# Mutating a minibinder against an acyl-CoA thioester hydrolase

The target is an acyl-CoA thioester hydrolase, an enzyme that cleaves acyl-CoA into a free acid and coenzyme A. The binder is a 73-residue miniprotein.

Target sequence: MTMPVRTTLRVRYAETDQMGVVYYANYFVWCEIGRVEFFRQLGHDYKLMETEDDCHLPVVEANCRYRSPARYDEEIQIETRVTLLRGAVIKFSYRLLRAEPGRERLLAEAETVHVCVDKGMLKREMPEKYAAAIRQTIEERV

Starting binder: GDDDDDDYVLSITVRFYFDDNGKLLADVEVEIDEEGDGDEDDIKVMESGLTLENLVEVVPVYQREWLKLIENN

In silico complex, binder last:
Amino acid sequence: MTMPVRTTLRVRYAETDQMGVVYYANYFVWCEIGRVEFFRQLGHDYKLMETEDDCHLPVVEANCRYRSPARYDEEIQIETRVTLLRGAVIKFSYRLLRAEPGRERLLAEAETVHVCVDKGMLKREMPEKYAAAIRQTIEERV
Amino acid sequence: GDDDDDDYVLSITVRFYFDDNGKLLADVEVEIDEEGDGDEDDIKVMESGLTLENLVEVVPVYQREWLKLIENN
């Protein structure tokens, strides 16, 4: 299994509801954070991908399986990997873990499906420099 | 279950698309499944053609139901 890209955040009060539990939609914001960092660790700036290469990755499908709630001030690890790259379509997989003494607890698993488009929302293939790097992360999987 | 919260899994799937008028809509599928062997799907709800406003109002109901289940079990 190839190593996923890992990102750490701490749950902010604004991410929680009145019960102190993270609102379901903020897990998808965490996925976005992981996705941006995934590209950064491959040597690519997500902002430059959009501004210089006119390659945008809107979400067309998202799934999250919630196992345990997250709460204010908990430390969250986001593990991000690409599981599919085919033409203009890219799929990410995420594991969201809470750091605890001596272990990590799996709080949620998510997937997002994206279609690469230009700024006019016309479908395009991902530029080869990004696609080649991503394919290498997939090929290293066991 | 035991001393963690993984006896019940909430699954939310959202698919985004544009209708014939260019309006952004979503279809959503929500499941609450008891973690275990077999194929016990305790709750499954599908809603189509939701506006983003409708989506924001519908899904939190099921997160609350899931939270009740893991708290009571």
């Amino acid at each position: 299994m190839t190593m996923p890209v890992r990102t750490t955040l701490r749950v902010r009060y604004a991410e929680t509801d009145q019960m102190g539990v993270v609102y379901y939609a903020n897990y998808f914001v965490w996925c976005e954070i992981g996705r941006v960092e995934f590209f950064r660790q491959l040597g690519h700036d997500y902002k430059l991908m959009e501004t210089e290469d006119d390659c945008h990755l809107p979400v067309v499908e998202a799934n999250c399986r919630y196992r345990s709630p997250a709460r204010y001030d908990e430390e969250i690890q986001i593990e991000t990997r690409v599981t599919l790259l085919r033409g203009a379509v890219i799929k990410f997989s995420y594991r969201l873990l809470r750091a605890e003494p001596g272990r990590e607890r799996l709080l949620a698993e998510a997937e997002t499906v994206h279609v690469c488009v230009d700024k006019g929302m016309l479908k395009r293939e991902m530029p080869e420099k990004y696609a080649a790097a991503i394919r290498q992360t997939i090929e290293e999987r066991v | 279950g035991d001393d963690d919260d993984d006896d019940y899994v909430l699954s939310i799937t959202v698919r985004f698309y544009f209708d014939d008028n260019g309006k952004l809509l979503a279809d959503v599928e929500v499941e609450i499944d008891e973690e275990g062997d077999g194929d016990e799907d305790d709750i499954k709800v599908m809603e189509s053609g939701l506006t983003l406003e409708n989506l924001v109002e519908v899904v939190p109901v099921y997160q609350r139901e899931w939270l009740k289940l893991i708290e009571n079990n």

The site centers on the target strand from V60 to Y66, the loop after it (R67 to P69), and a neighboring stretch around V21 to Y24. The binder's first strand pairs with the target strand, while its helix lies against Y24 and the loops.

All structures and binding outcomes here are computed, not measured. Mutations are always in the binder, and each design is compared with the working design, the best so far.

## F16Y + D33Y

Binder F16 makes a backbone hydrogen bond with target V60, while D33, on the binder's second strand, has no lasting contact with the target.

Predicted affinity increases, and this becomes the working design. Y16 keeps the backbone bond and rests against target V59, and Y33 grazes target R65. Either added contact could help, as could removing a charge from an acidic binder.

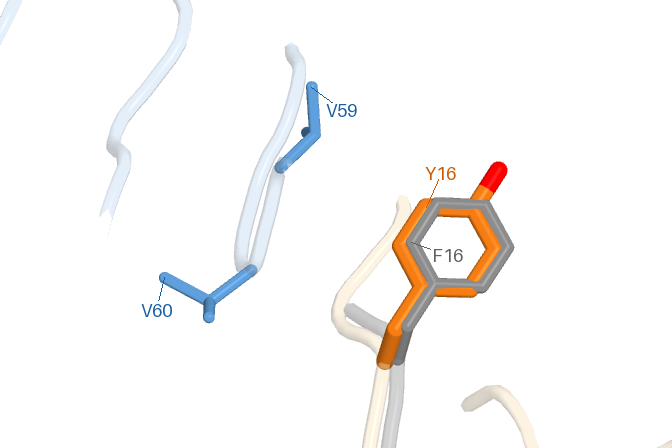
F16Y beside target V59 and V60, with the old side chain gray, the new one orange and target residues blue. The close-ups each come from a single predicted structure, whose polar contacts are dashed; the text follows the consensus of the predictions, so the two can differ.

## R15Y + E35D + V56Y

Binder R15 forms a salt bridge with target E61, and binder E35 forms one with target R67. In the helix, V56 brushes target Y23 and Y24.

Predicted affinity is about the same, so the working design stays. Y15 lies against E61 without the charge pairing, D35 still reaches R67, and position 56 gains a hydrogen bond to target Y23 involving the backbone. The lost salt bridge may matter little, or the new bond may offset it.

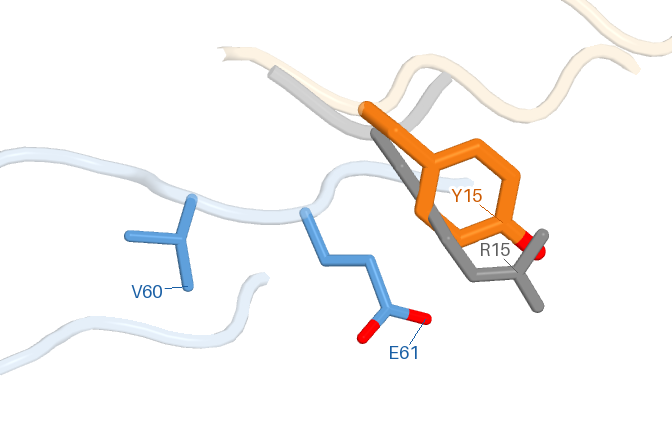
R15Y with target V60 and E61.

## D5G + E35M + R64K

Two binder loop residues, D5 and E35, pair with target R105 and R67 respectively. Binder R64 leans on target M19.

There is little change in predicted affinity, and the mutations are dropped. Both salt bridges disappear, leaving G5 and M35 only glancing contacts, while K64 still meets M19. These loop charge pairs seem dispensable, perhaps because water competes well for exposed charges.

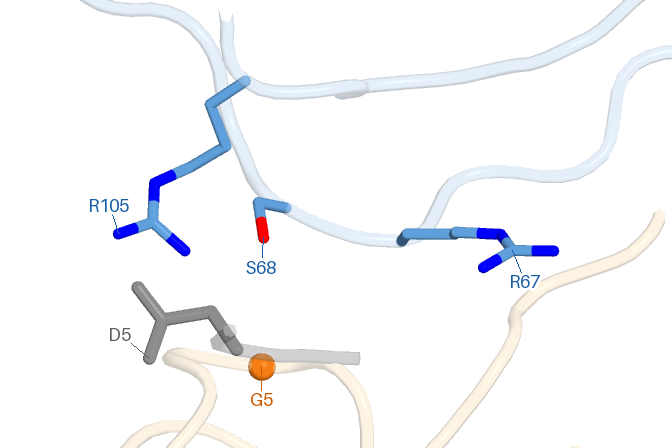
D5G with target R67, S68 and R105.

## I12E + Q63M

Binder I12 sits against target Y24 and Y66 and makes backbone hydrogen bonds with target N63 and C64. Binder Q63 touches Y24 and hydrogen bonds to the backbone of target V22 and Y24.

Predicted affinity holds level, and neither mutation is kept. E12 retains the backbone bonds, touches target Y24 and F28, and hydrogen bonds to Y66. M63 trades the glutamine's hydrogen bonds for contact with both tyrosines. Binder S11 and T13 lose some contact with N63, so gains and losses may cancel.

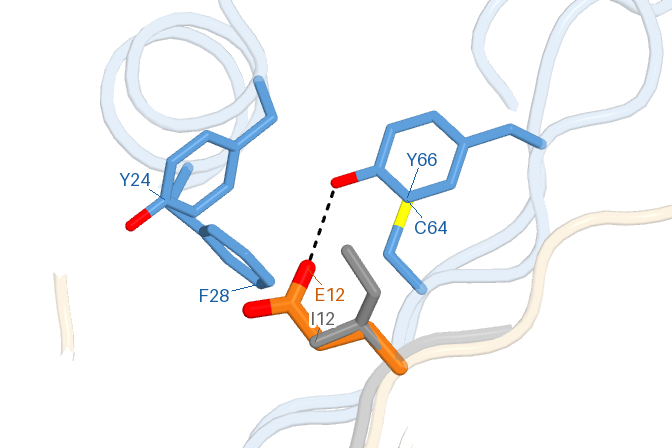
I12E among target Y24, F28, C64 and Y66.

## S11E + V59M

On the paired strand, binder S11 hydrogen bonds to target N63. Binder V59 rests on target Y24.

The pair leaves predicted affinity essentially unchanged and is set aside. E11 keeps the bond to N63 and adds contact with target R65, and M59 stays on Y24. However, binder I12 and T13 lose contacts with N63, and binder P60 loses Y24. The longer side chains appear to rearrange the interface without improving it.

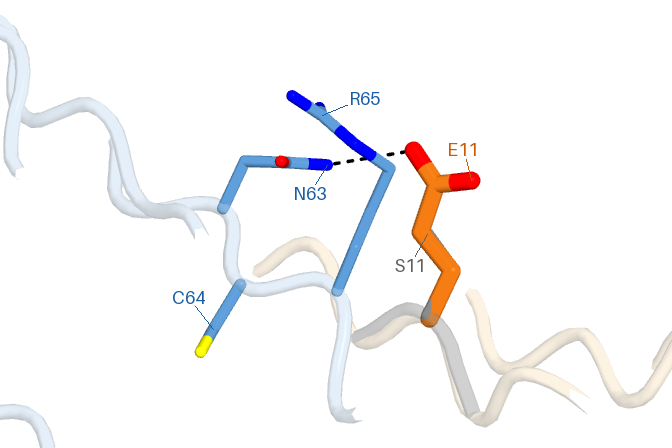
S11E with target N63, C64 and R65.

## I12V + R15V + L25K

Binder I12 touches target Y24 and Y66, and R15 pairs with target E61. L25, on the binder's second strand, does not engage the target.

Again predicted affinity is similar, and the working design stands. V12 loses Y24 but keeps Y66 and its backbone bonds. V15 touches E61, and K25 stays clear of the target. Valine suits a strand, so preserved backbone pairing may matter more here than the lost side-chain contacts.

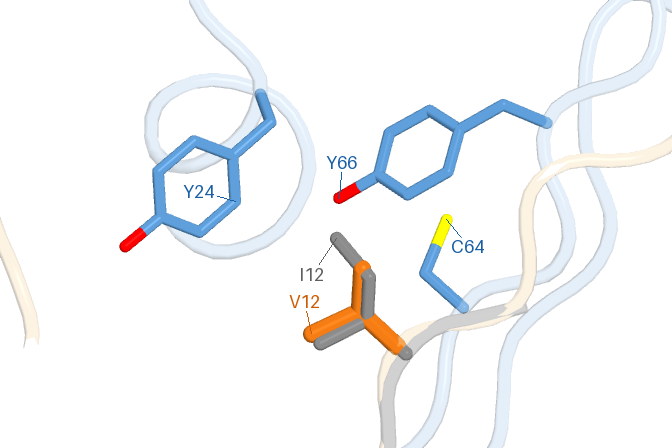
I12V with target Y24, C64 and Y66.

## Y16F + Y33F + Q63R

Binder Y16 contacts target V59, and Y33 just reaches target R65. Binder Q63 bonds to the backbone of target V22 and Y24.

Predicted affinity is lower, so these mutations are discarded. F16 loses V59 and F33 loses R65. R63 forms a salt bridge with target D17, touches Y23 and Y24, and keeps only the V22 backbone bond. Further along the helix, binder W66 and L67 lose target P69. The arginine may shift the helix, although this design cannot separate its effect from the others.

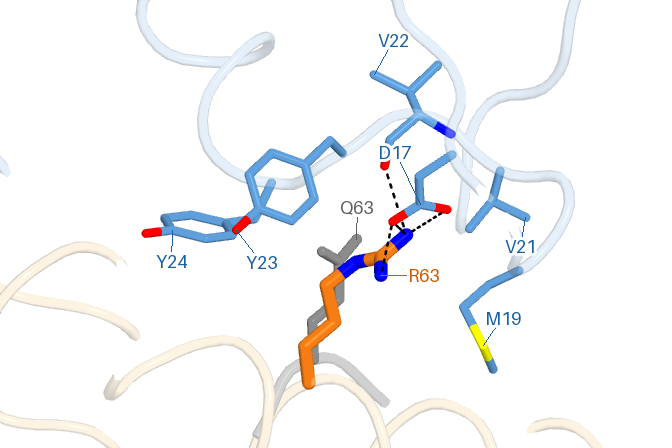
Q63R with target D17, M19, V21, V22, Y23 and Y24.

## Y16F + P60Q

Binder Y16 lies beside target V59 and pairs with V60. In the helix, binder P60 rests against target Y23 and Y24.

This time predicted affinity hardly moves, and the working design is retained. F16 keeps both contacts and Q60 meets both tyrosines, although binder R64 and L67 lose target M19, and T13 loses some contact with target N63. The hydroxyl at position 16 thus looks unnecessary, making Y16F a less likely cause of the previous decrease.

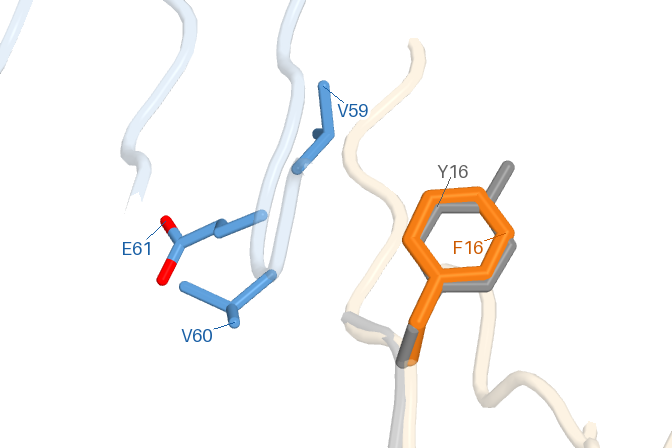
Y16F with target V59, V60 and E61.

## D3E + L67K

Binder D3 has only slight contact with target R103 and R105. Binder L67 nestles among target M19, V21 and P69.

Predicted affinity decreases, and the pair is rejected. E3 remains marginal. K67 gains a salt bridge with target D17 and keeps V21, but loses M19 and P69. The likely cost is the lysine, whose charged tip is a poor substitute for leucine on a nonpolar patch.

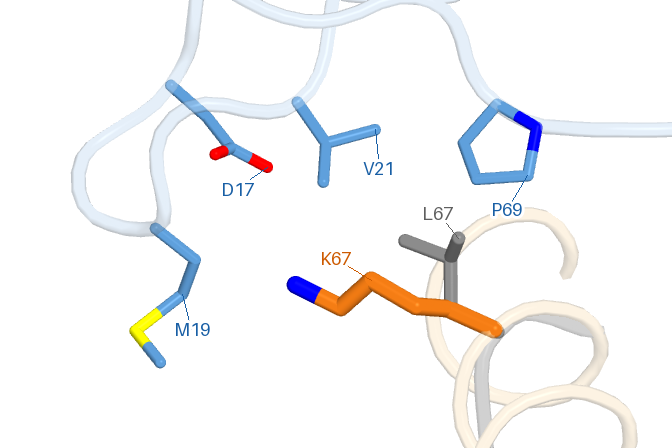
L67K with target D17, M19, V21 and P69.

## Q63R + E71D

Binder Q63 sits against target Y24, bonding to its backbone and that of V22. Binder E71 skims target R71.

The result is a lower predicted affinity, and neither mutation carries forward. D71 loses its faint contact. R63 again pairs with target D17, and binder L67 again loses target P69. New polar contacts from binder D6 to target S68 and R105 do not rescue the design. Both Q63R designs share this loss at P69, suggesting that arginine unsettles the helix's nonpolar contacts.

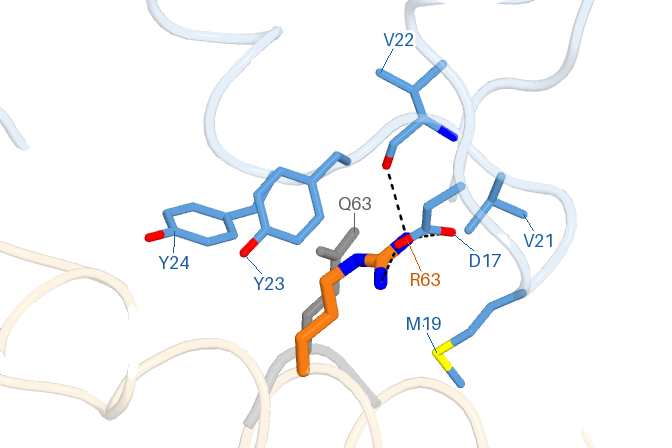
Q63R beside target D17, M19 and V21 through Y24.

## D4Y + I12S

In the working design, binder D4 makes no consistent target contact, while I12 touches target Y24 and Y66.

Predicted affinity stays about level, so the working design remains. Y4 lies against target R105. S12 loses both tyrosines but preserves the backbone bonds to target N63 and C64, and binder S11 loses its bond to N63. Unless Y4 compensates, position 12 seems to contribute mainly through its backbone.

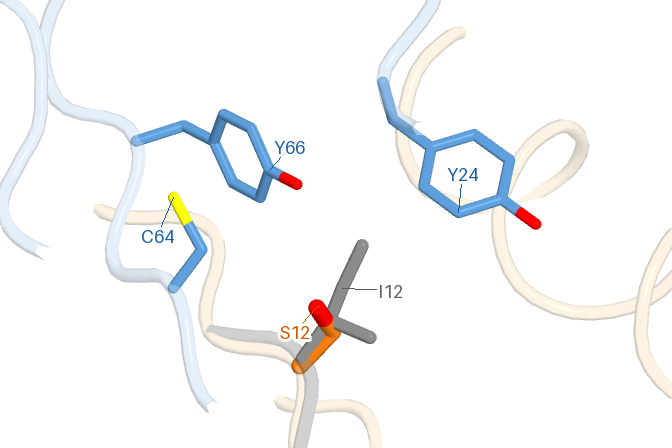
I12S with target Y24, C64 and Y66.

## V9L + L10I

Binder V9 lies against target R65 and R67. Binder L10 contacts target Y66 and pairs with its backbone.

Predicted affinity is lower with these mutations, which are dropped. L9 keeps R67 but loses R65, while I10 retains the contacts with Y66. The contacts explain little beyond that loss. Both swaps change where the side chain branches, so this end of the strand may be sensitive to shape.

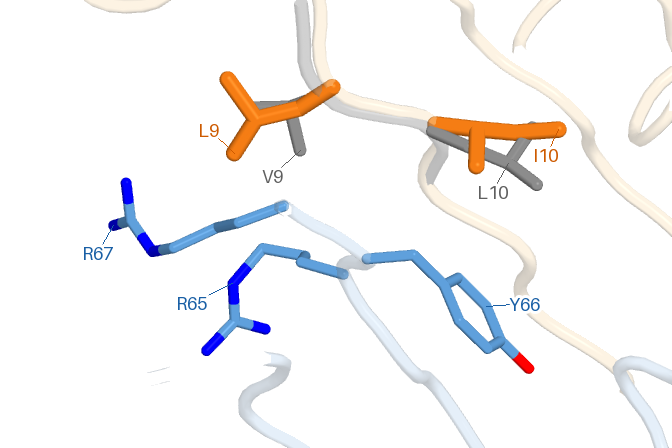
L10I and V9L with target R65, Y66 and R67.

## V14I + V59I + Q63F

Binder V14 pairs with the backbone of target A62. Binder V59 and Q63 both touch target Y24, with Q63 also bonding to the nearby backbone.

Predicted affinity is higher, and all three mutations enter the working design. I14 and I59 keep their predecessors' contacts. F63 gives up the hydrogen bonds and settles against target Y23, Y24 and Y66, while the helix loses contacts with target M19 and between binder P60 and Y23. A phenyl ring among tyrosines is a plausible source of the gain, but the larger nonpolar side chains at 14 and 59 may contribute too.

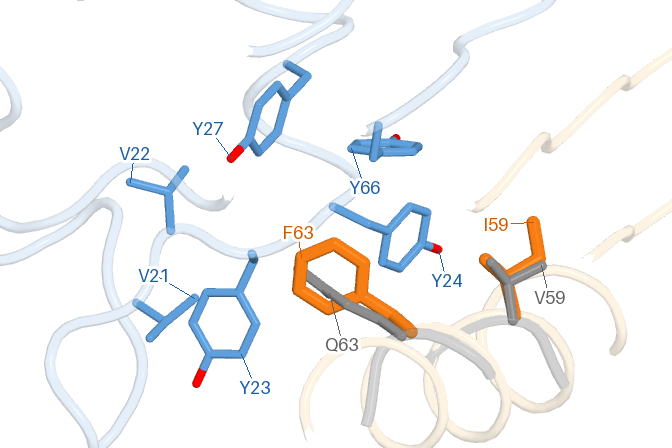
Q63F and V59I with target V21, V22, Y23, Y24, Y27 and Y66.

## I12A + R15Y

Binder I12 still touches target Y24 and Y66, and R15 still pairs with target E61.

No clear change in predicted affinity follows, and the mutations are not kept. A12 retains only its backbone bonds, and Y15 touches E61 without a salt bridge. As before, these strand positions appear to tolerate quite different side chains.

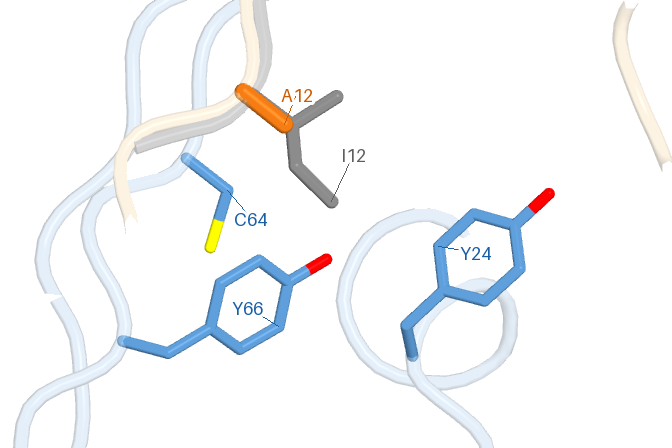
I12A with target Y24, C64 and Y66.

## I12V + V56D

Both binder residues lie near target Y24: I12 rests against it and Y66, whereas V56 only brushes it.

Predicted affinity increases, making this the new working design. V12 keeps Y66 and its backbone bonds but loses Y24. D56 hydrogen bonds to Y24, and binder V9 gains contact with target R67. Since I12V brought no gain in an earlier combination, the aspartate is the likelier contributor, as a carboxylate is a good partner for a tyrosine hydroxyl. Neither mutation is tested alone, however.

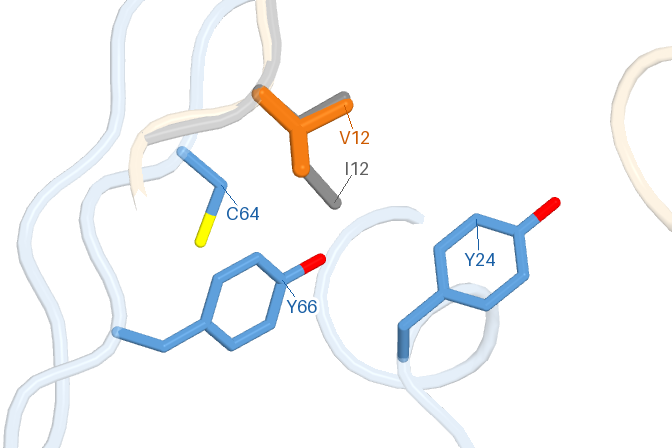
I12V beside target Y24, C64 and Y66.

## S11Q + V12F + F63H

Binder S11 bonds to target N63, V12 touches target Y66, and F63 sits against target Y24 and Y66.

Here predicted affinity decreases, and the working design is unchanged. Q11 swaps the N63 bond for contact with target R65. F12 spreads across target Y24, F28, C64 and Y66, while H63 loses both tyrosines and merely grazes target V21 and V22. Binder V9 also loses target R67, though D6 gains a bond to target S68. Losing the phenyl ring at 63 may be the main cost, and bulky F12 may crowd the same space.

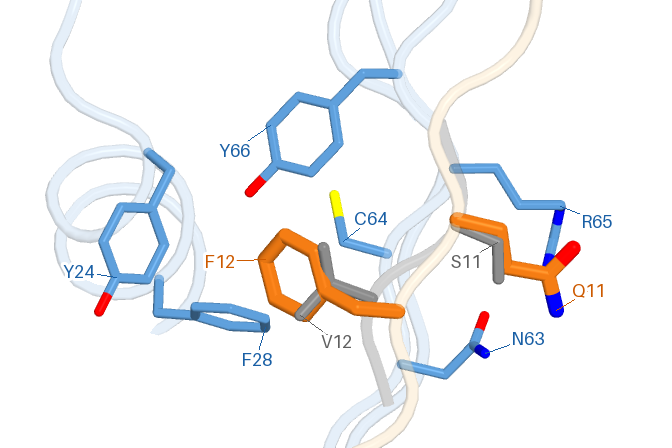
V12F and S11Q with target Y24, F28, N63, C64, R65 and Y66.

## D7R + I70L

Binder D7, in the opening loop, does not engage the target. Binder I70 rests on target P69.

Predicted affinity is much the same, and neither mutation is adopted. R7 also finds no partner, and L70 only lightly touches target R67 and P69. Both positions seem peripheral.

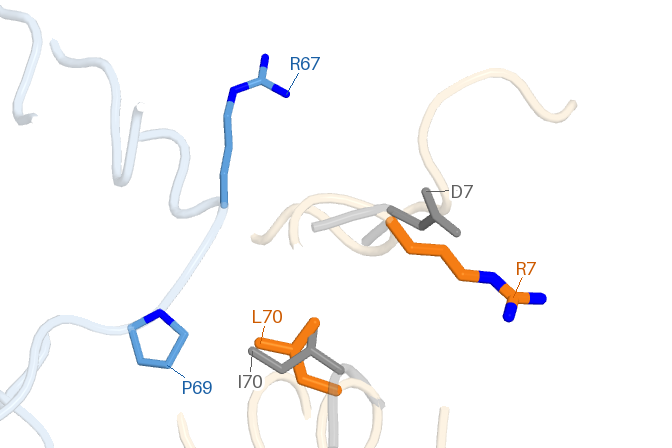
I70L and D7R with target R67 and P69.

## The final design and what the target favors

The best design carries I12V + V14I + F16Y + D33Y + V56D + V59I + Q63F. Its predicted affinity is far higher than that of the start, and its interface is modelled with confidence.

Final binder: GDDDDDDYVLSVTIRYYFDDNGKLLADVEVEIYEEGDGDEDDIKVMESGLTLENLDEVIPVYFREWLKLIENN

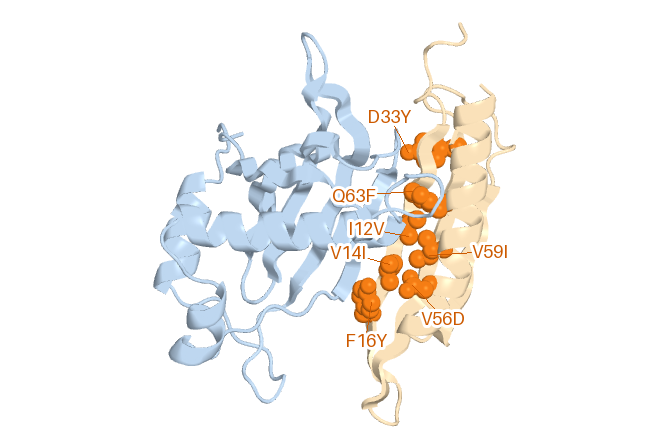
The final complex, with the target pale blue, the binder pale orange and side chains that differ from the start as orange spheres.

The predictions favor a binder strand whose positions 10, 12, 14 and 16 pair with the backbone of target Y66, C64, A62 and V60. Binder positions 12 and 15 accept varied side chains, though phenylalanine at 12 is suspect. Valine at 9 and leucine at 10 are best retained, and either tyrosine or phenylalanine serves at 16.

On the binder helix, the predictions favor phenylalanine at 63 between target Y24 and Y66, a nonpolar residue at 59, and aspartate at 56 to bond with Y24. These choices arrive in combinations, so their individual shares are uncertain. Leucine at 67 covers target V21 and P69, and binder W66, never mutated, spans target Y66 to P69.

The changes to avoid are arginine and probably histidine at binder position 63, and lysine at 67. Peripheral salt bridges appear to add little, and every design that gains one with target D17 also loses contact with target P69 and has lower predicted affinity.